Student: How does a binder grip a site that combines an exposed strand, whose backbone needs hydrogen-bond partners, with a greasy helical face bordered by lysines? The target is a ribbon-helix-helix CopG domain-containing protein from Bacteria candidate phyla.

Target: MKNQKNEYFIVLNNKKYSYTLRKIVTNRFFVECKDANIAQEFLSEDIPDLFIDLPKLILAEKEYTEGQADVVRFRLSAEDKKTILKKAYKKGYKTVSEFLRDLALGA

Starting 70-residue minibinder: EIINRLEFEIDADSPESRRKLLIRADIAFAEHADSREERERILARLERRHGDKIPAQARAAIEEIARRAQ

In silico complex, binder last:
């Protein structure tokens, strides 16, 4: 059995990204895409959907990697939001996000 | 160890880009086929699925793969 590894490219926003595909057995491929943080096996039947998703996965990973802080979102009643804002301001924080971050991290 | 590769410009939200990515999958299957018969079946399927909507760049890759079967 040949151990064949092919490198493929796609161009997104004028930048070229590579990924590789290697057949393991008849119905399984190992796919590696560093820019999407992927290195795992896929069934052959899942490869078309993976390829459809890959541009989005690459772009999402770049947004995360390029230094933008992640966002945690949760729902609050309007009354709770006002209370939290007052507490944050009383303690000298400029934003609720700074206050909640410090509180959650134990500072 | 690297084989020359097909490059597609992709707009993630367009149907045209979706077609290119699906064609890429069939080309990859053809490149990794275990036999000439399997490769020919995959390429025939690719032609049935996409026909005249196959981009010129993909046609060149298909011809290259078919030559390997000789």
């Amino acid at each position: 059995m040949k151990n064949q590894k092919n490198e493929y490219f796609i161009v997104l926003n004028n930048k070229k990204y590579s990924y590789t595909l290697r057949k393991i057995v008849t119905n399984r491929f190992f796919v590696e895409c560093k820019d999407a943080n992927i290195a795992q096996e896929f069934l052959s039947e899942d490869i078309p959907d993976l390829f459809i998703d890959l541009p989005k996965l690459i772009l999402a990973e770049k947004e995360y990697t390029e230094g933008q802080a992640d966002v945690v979102r949760f729902r609050l009643s309007a009354e709770d939001k006002k209370t939290i804002l007052k507490k944050a301001y009383k303690k000298g924080y400029k934003t609720v996000s700074e206050f909640l971050r410090d509180l959650a991290l134990g500072a | 160890e690297i084989i020359n590769r097909l490059e597609f410009e992709i707009d993630a939200d367009s149907p045209e880009s979706r077609r290119k990515l699906l064609i890429r999958a069939d080309i990859a299957f053809a490149e990794h086929a275990d036999s000439r018969e399997e490769r020919e079946r995959i390429l025939a399927r690719l032609e049935r699925r996409h026909g005249d909507k196959i981009p010129a760049q993909a046609r060149a890759a298909i011809e290259e793969i078919a030559r390997r079967a000789q």

Tutor: This binder lays a loop along the strand and its first helix across the greasy face. Every structure and binding effect we discuss is computed, not measured.

Student: Binder Leu6, in that loop, only grazes target Phe9. What's the verdict on leucine 6 to isoleucine?

Tutor: Favorable: stronger predicted binding, so this mutant becomes the reference, the design we build on and compare against. Ile6 pairs backbones with target Glu7 and rests against Tyr8. The binder's tip gains bonds to target Lys5, while binder Glu7 loses target Lys16 and binder Phe8 loses target Val11. Isoleucine's branching may favor an extended backbone.

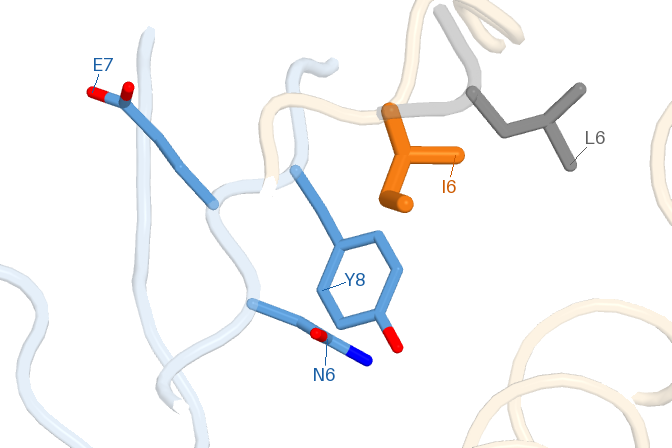
Leucine 6 to isoleucine, with the old binder overlaid on the new pose: old side chain gray, new orange, and target Asn6, Glu7 and Tyr8 blue. Dashes in these pictures mark polar contacts in a single prediction; the description keeps to bonds found in a majority of the models.

Student: Rate isoleucine 2 to aspartate, arginine 18 to lysine and glutamate 31 to lysine together. The originals respectively bond to target Lys5's backbone, touch Ile52, and hydrogen-bond to Asn6 and Tyr8.

Tutor: They hurt predicted binding badly. No reliable pose emerges, so there are no new contacts to read. Losing Glu31's hydrogen-bond acceptors might matter, but no swap is isolated.

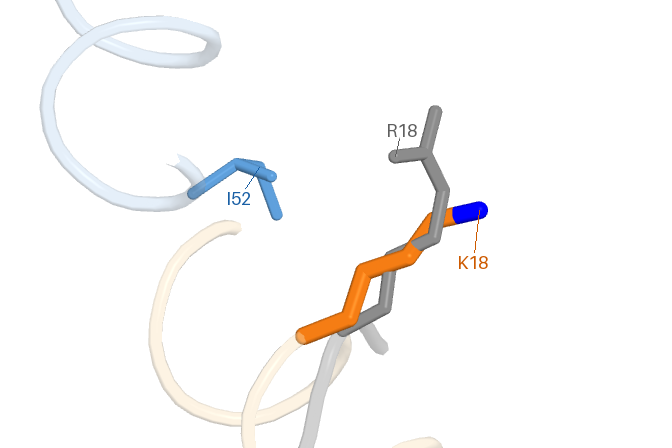
Arginine 18 to lysine, overlaid on the earlier pose beside target Ile52.

Student: Should I order glutamate 1 to glutamine with phenylalanine 29 to lysine? Binder Glu1 forms a salt bridge with target Lys5, and the binder's helical Phe29 nestles against target Phe29, Ser44, Ile47 and Pro48.

Tutor: Predicted binding is far worse, and the binder cannot be placed with confidence. Putting a charge into that largely nonpolar patch is a plausible cause.

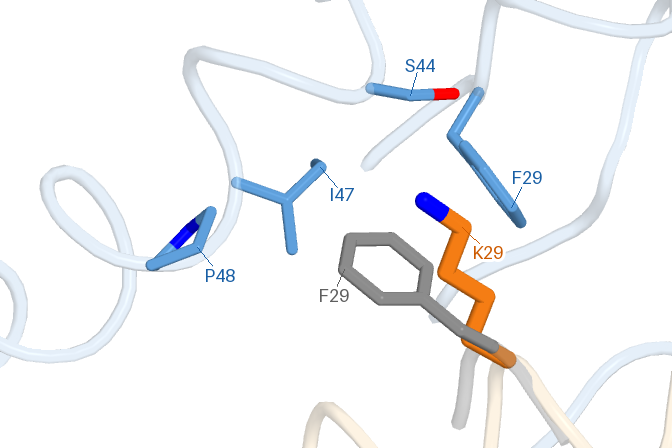
Phenylalanine 29 to lysine, overlaid on the earlier pose near target Phe29, Ser44, Ile47 and Pro48.

Student: What's the verdict on asparagine 4 to lysine, arginine 5 to serine and glutamate 9 to leucine? In the binder's loop, Asn4 bonds to target Lys5, Asn6 and Glu7. Arg5 pairs with target Glu7 and touches Phe9, close to Lys16, which pairs with binder Glu9.

Tutor: Unfavorable: much weaker predicted binding, without a trustworthy pose. Removing several polar links at once may unfasten the loop.

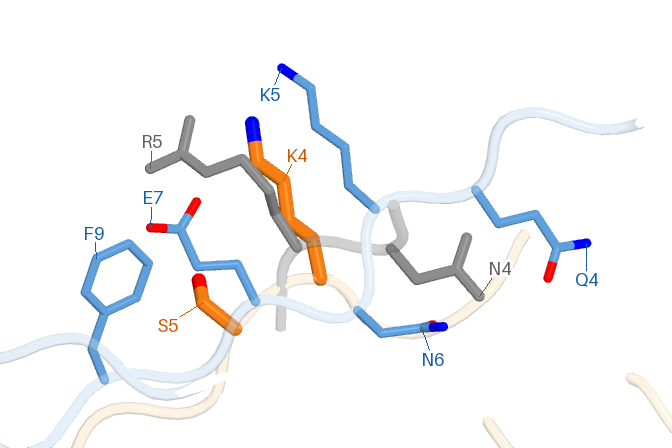
Asparagine 4 to lysine and arginine 5 to serine, near target Lys5, Asn6, Glu7 and Phe9.

Student: Rate glutamate 9 to asparagine, arginine 24 to methionine and histidine 32 to phenylalanine. Glu9 has that salt bridge. On the binder's helix, Arg24 touches target Tyr8 and Phe51 and bonds to Phe9 and Tyr19, while His32 meets target Gln4, Asn6, Lys23 and Phe29.

Tutor: They help in the prediction, and all three carry forward. Asn9 touches target Val11, and binder Glu7 takes over the Lys16 bridge. Met24 lies against target Ile10 and Phe51, and Phe32 adds target Leu21 and Arg22. Nonpolar packing may outweigh the lost polar bonds, including some near the binder's tip, though the credit belongs to the set.

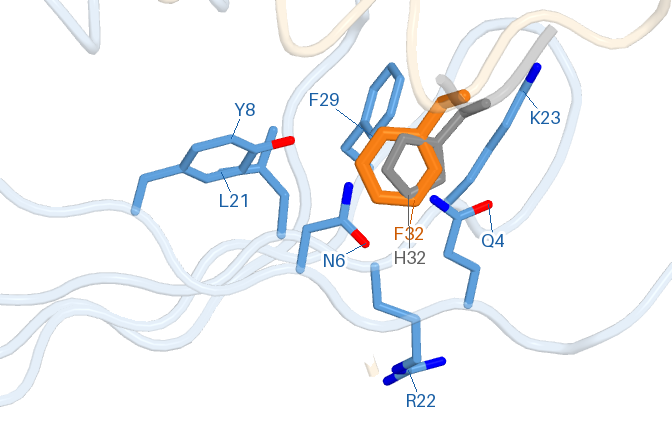
Histidine 32 to phenylalanine among target Gln4, Asn6, Leu21, Arg22, Lys23 and Phe29.

Student: Is a mutant with glutamate 1 to serine, leucine 21 to glutamine and glutamate 31 to glutamine predicted to bind better or worse? Binder Glu1 now sits near target Glu7, Leu21 touches target Phe51, Ile52 and Pro55, and Glu31 bonds to target Gln4, Asn6 and Tyr8.

Tutor: Better; predicted binding improves, giving a new reference. Ser1 has no lasting contact. Gln21 touches target Ile10 and Phe51 and bonds to the latter's backbone, while Gln31 keeps the Asn6 and Tyr8 bonds and leans on Tyr8. Both relief of charge repulsion and the new hydrogen bond could contribute.

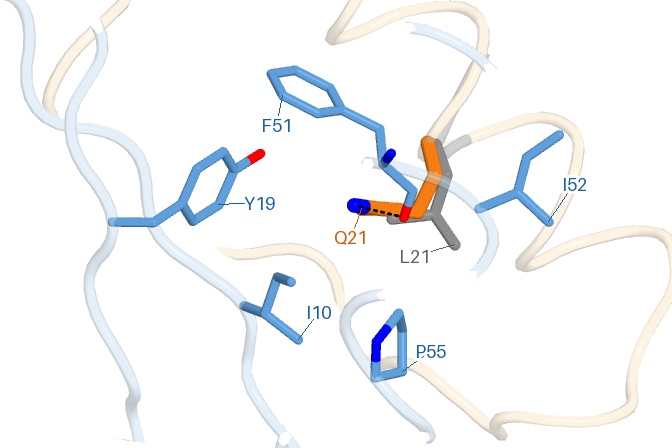
Leucine 21 to glutamine beside target Ile10, Phe51, Ile52 and Pro55.

Student: What's the verdict on arginine 5 to lysine, phenylalanine 29 to leucine and glutamine 31 to asparagine? Binder Arg5 now has no stable partner, Phe29 fills its patch, and Gln31 holds target Asn6 and Tyr8.

Tutor: Indifferent: no real predicted change, so the reference stays. Binder Lys5 remains free, Leu29 misses target Pro48, and Asn31 scarcely reaches its partners. New contacts, including binder Ala25 with target Ile47 and binder Ala28 with target Phe51, may compensate.

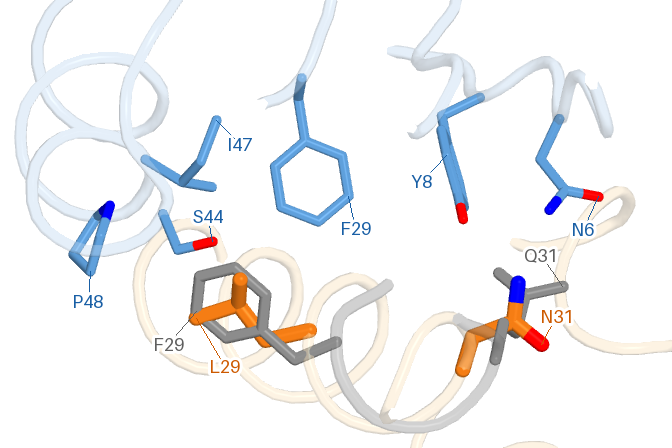
Phenylalanine 29 to leucine and glutamine 31 to asparagine, near target Asn6, Tyr8, Phe29 and Pro48.

Student: Rate glutamate 7 to alanine. This loop residue forms the salt bridge with target Lys16.

Tutor: Neutral in the prediction, and not kept. Ala7 only brushes target Phe9, Val11 and Lys16. The bridge seems dispensable, perhaps because water competes for both charges.

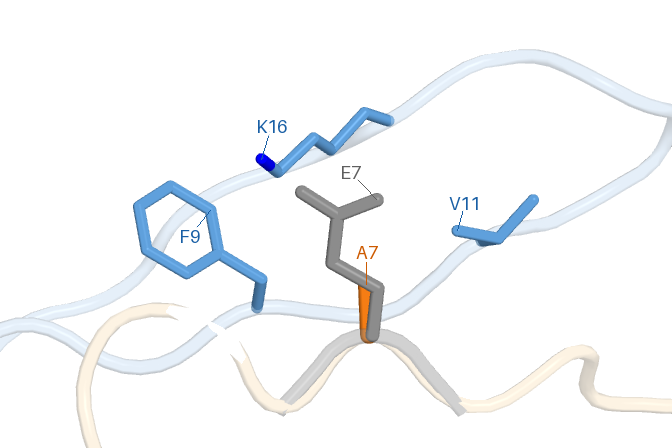
Glutamate 7 to alanine beside target Phe9, Val11 and Lys16.

Student: I'm considering ordering alanine 12 to proline with alanine 28 to valine. Ala12, in the binder's loop, skims target Pro55, Lys56 and Leu59, and helical Ala28 touches target Tyr8. Is the prediction better or worse?

Tutor: Better; expected binding improves, and both join the reference. Pro12 settles against those three residues, and Val28 reaches target Phe51 as well as Tyr8, although binder Gln21 loses target Ile10. Modestly larger side chains probably fill gaps, and proline may stiffen the loop.

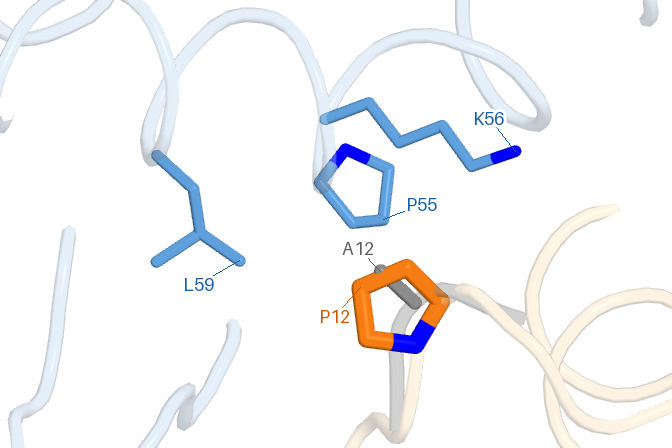
Alanine 12 to proline beside target Pro55, Lys56 and Leu59.

Student: What's the verdict on phenylalanine 8 to tyrosine? This loop residue pairs backbones with target Val11.

Tutor: Unfavorable: weaker predicted binding. The backbone bond survives, but neighboring binder Asn9 loses its contact with Val11. The contacts don't reveal why an added hydroxyl has that effect.

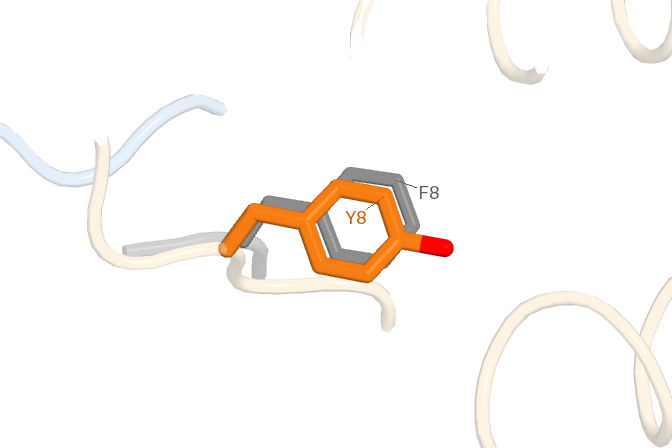
Phenylalanine 8 to tyrosine, with no target residue close enough to draw.

Student: Rate isoleucine 6 to alanine, alanine 25 to valine and phenylalanine 29 to tryptophan. Binder Ile6 now just grazes target Phe9, Ala25 touches target Pro48 and Phe51, and Phe29 occupies its usual patch.

Tutor: They hurt predicted binding. Ala6 and Val25 keep similar contacts, while Trp29 loses target Pro48. The loop gains backbone bonds to target Lys5 and Glu7, but extra bulk may keep the helix from seating well. Leu29 also loses Pro48 in a neutral mutant, so that loss alone is a poor explanation.

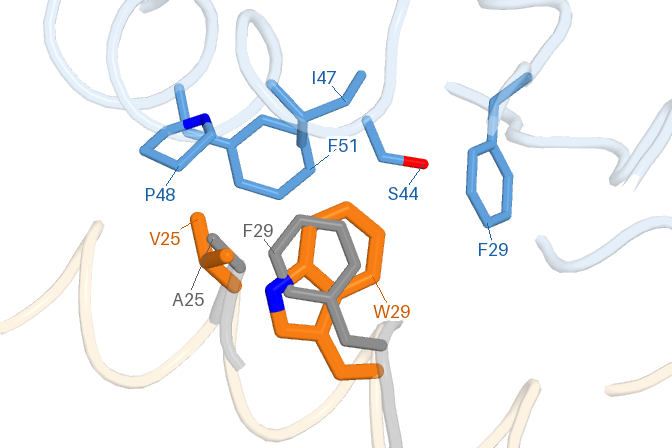
Phenylalanine 29 to tryptophan and alanine 25 to valine, near target Phe29, Ile47, Pro48 and Phe51.

Student: Is isoleucine 6 to leucine, glutamate 7 to leucine and alanine 33 to leucine a mutant to order? Binder Ile6 skims target Phe9, Glu7 pairs with target Lys16, and Ala33, just past the helix, has no regular partner.

Tutor: Predicted binding drops sharply, with no dependable pose. Since alanine is tolerated at position 7, the lost bridge is unlikely to explain it. Undoing the earlier gain at position 6 may contribute.

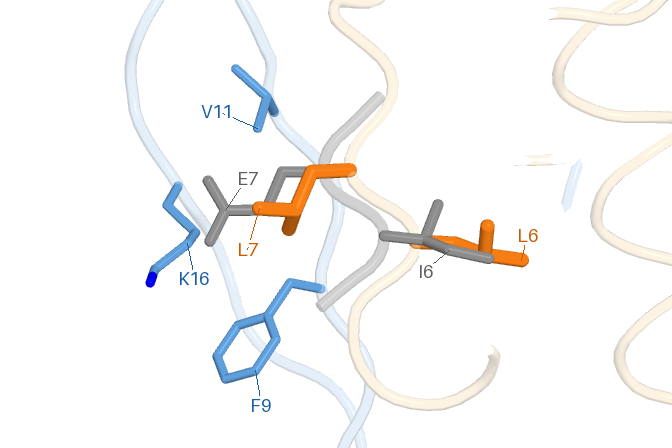
Glutamate 7 to leucine and isoleucine 6 to leucine, near target Phe9, Val11 and Lys16.

Student: What's the verdict on glutamate 7 to tyrosine, arginine 18 to tyrosine and aspartate 34 to asparagine? Binder Glu7 and Asp34 form salt bridges with target Lys16 and Lys23 respectively, and Arg18 touches target Ile52.

Tutor: Unfavorable: weaker modelled binding. Tyr7 lies against target Phe9 and Lys16, Tyr18 still meets target Ile52, and Asn34 hydrogen-bonds to target Lys23. Giving up both bridges may be costly, though Tyr18 could also be responsible.

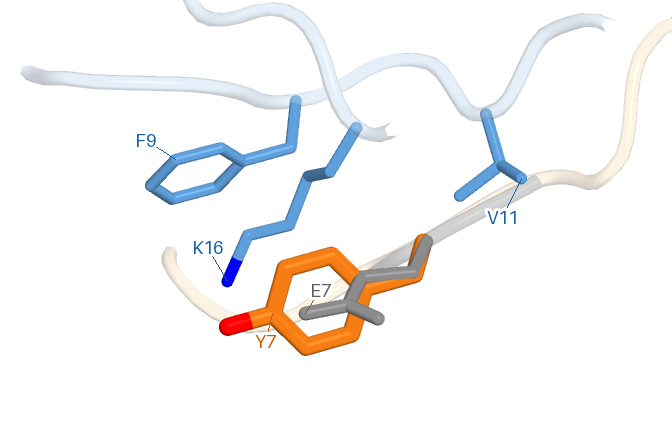
Glutamate 7 to tyrosine beside target Phe9, Val11 and Lys16.

Student: Rate isoleucine 6 to asparagine with leucine 22 to tyrosine. Binder Ile6 brushes target Phe9, and helical Leu22 rests on target Ile52.

Tutor: They hurt predicted binding greatly. Binder Asn6 still only brushes Phe9, while Tyr22 adds target Pro48 and Gln21 gains target Ile52. Those contacts don't explain the drop; the ring may crowd the helix, or asparagine may unsettle the loop.

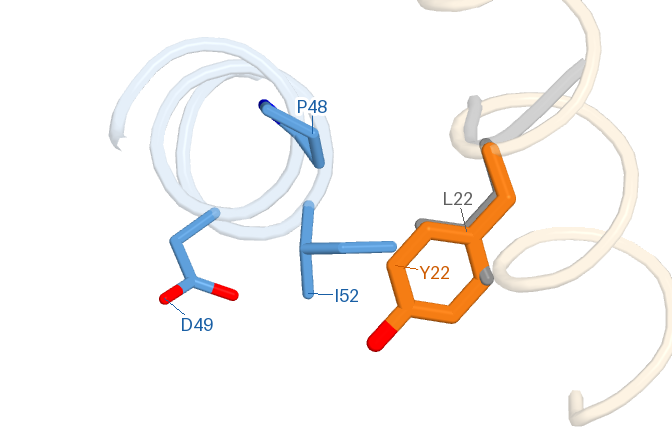
Leucine 22 to tyrosine beside target Pro48, Asp49 and Ile52.

Student: Is a mutant with leucine 22 to tyrosine, methionine 24 to histidine and glutamine 31 to histidine expected to bind better or worse? Binder Leu22 touches target Ile52, Met24 touches target Tyr8 and Phe51, and Gln31 bonds to that Tyr8.

Tutor: Far worse; predicted binding drops. Tyr22 again adds target Pro48, His24 adds a bond to target Tyr19, and His31 trades target Tyr8 for Asn6. Binder Phe32 loses target Arg22. Tyr22 appearing in two large losses makes it a suspect, though neither isolates it.

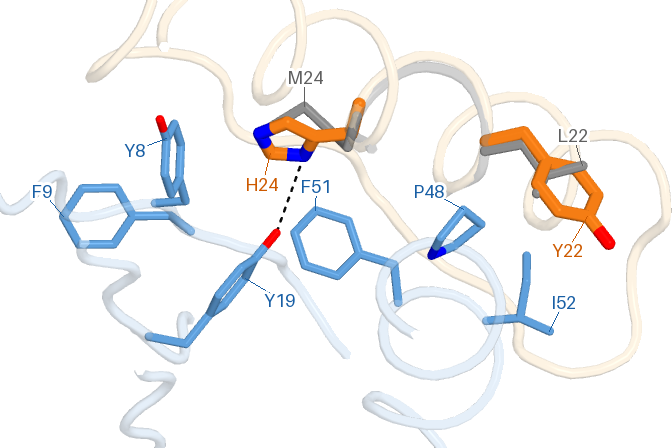
Methionine 24 to histidine and leucine 22 to tyrosine, near target Tyr8, Tyr19, Pro48, Phe51 and Ile52.

Student: What's the verdict on isoleucine 3 to valine? This loop residue hardly reaches target Tyr8.

Tutor: Indifferent: no real change in predicted binding, so the reference stands. Val3 does settle against Tyr8, but that contact apparently adds little.

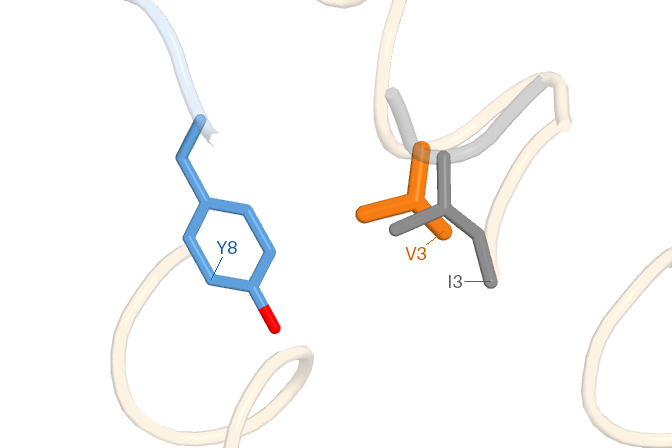
Isoleucine 3 to valine beside target Tyr8.

Student: Which design comes out best overall?

Tutor: The current reference, predicted to bind far better than the start, with a confidently modelled interface. It carries Ser1, Ile6, Asn9, Pro12, Gln21, Met24, Val28, Gln31 and Phe32.

Its sequence: SIINRIEFNIDPDSPESRRKQLIMADIVFAQFADSREERERILARLERRHGDKIPAQARAAIEEIARRAQ

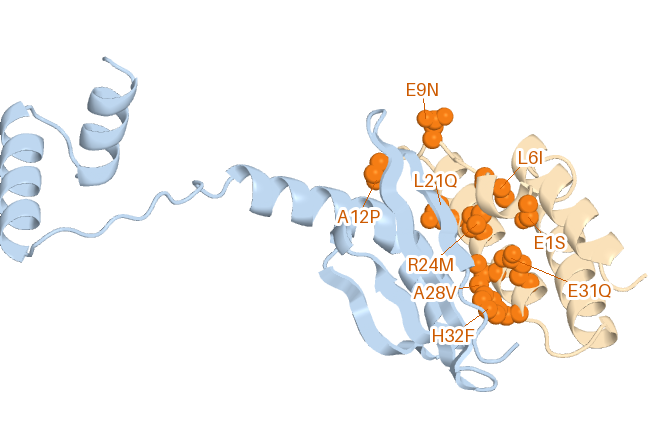
The final complex, with the target pale blue, the binder pale orange and side chains that differ from the start as orange spheres.

Student: So what does this target want from a binder?

Tutor: The predictions favor a closely fitted, mostly nonpolar helix face: binder Met24, Ala25 and Val28 over target Tyr8, Pro48 and Phe51, Leu22 on target Ile52, and phenylalanines at 29 and 32 around target Phe29. Neutral amides suit binder positions 21 and 31, bonding to target Phe51's backbone and to Tyr8, while binder Asp34 pairs with target Lys23.

In the loop, they favor isoleucine at 6, Phe8 and Ile10 pairing backbones with target Val11, and proline at 12 against the target's helix. Binder position 7 tolerates alanine, and position 3 valine.

They disfavor tyrosine at binder position 8. Less certainly, because those swaps come in groups, they argue against a charge at 29, extra bulk at 22, 25 or 29, and stripping several polar links at once.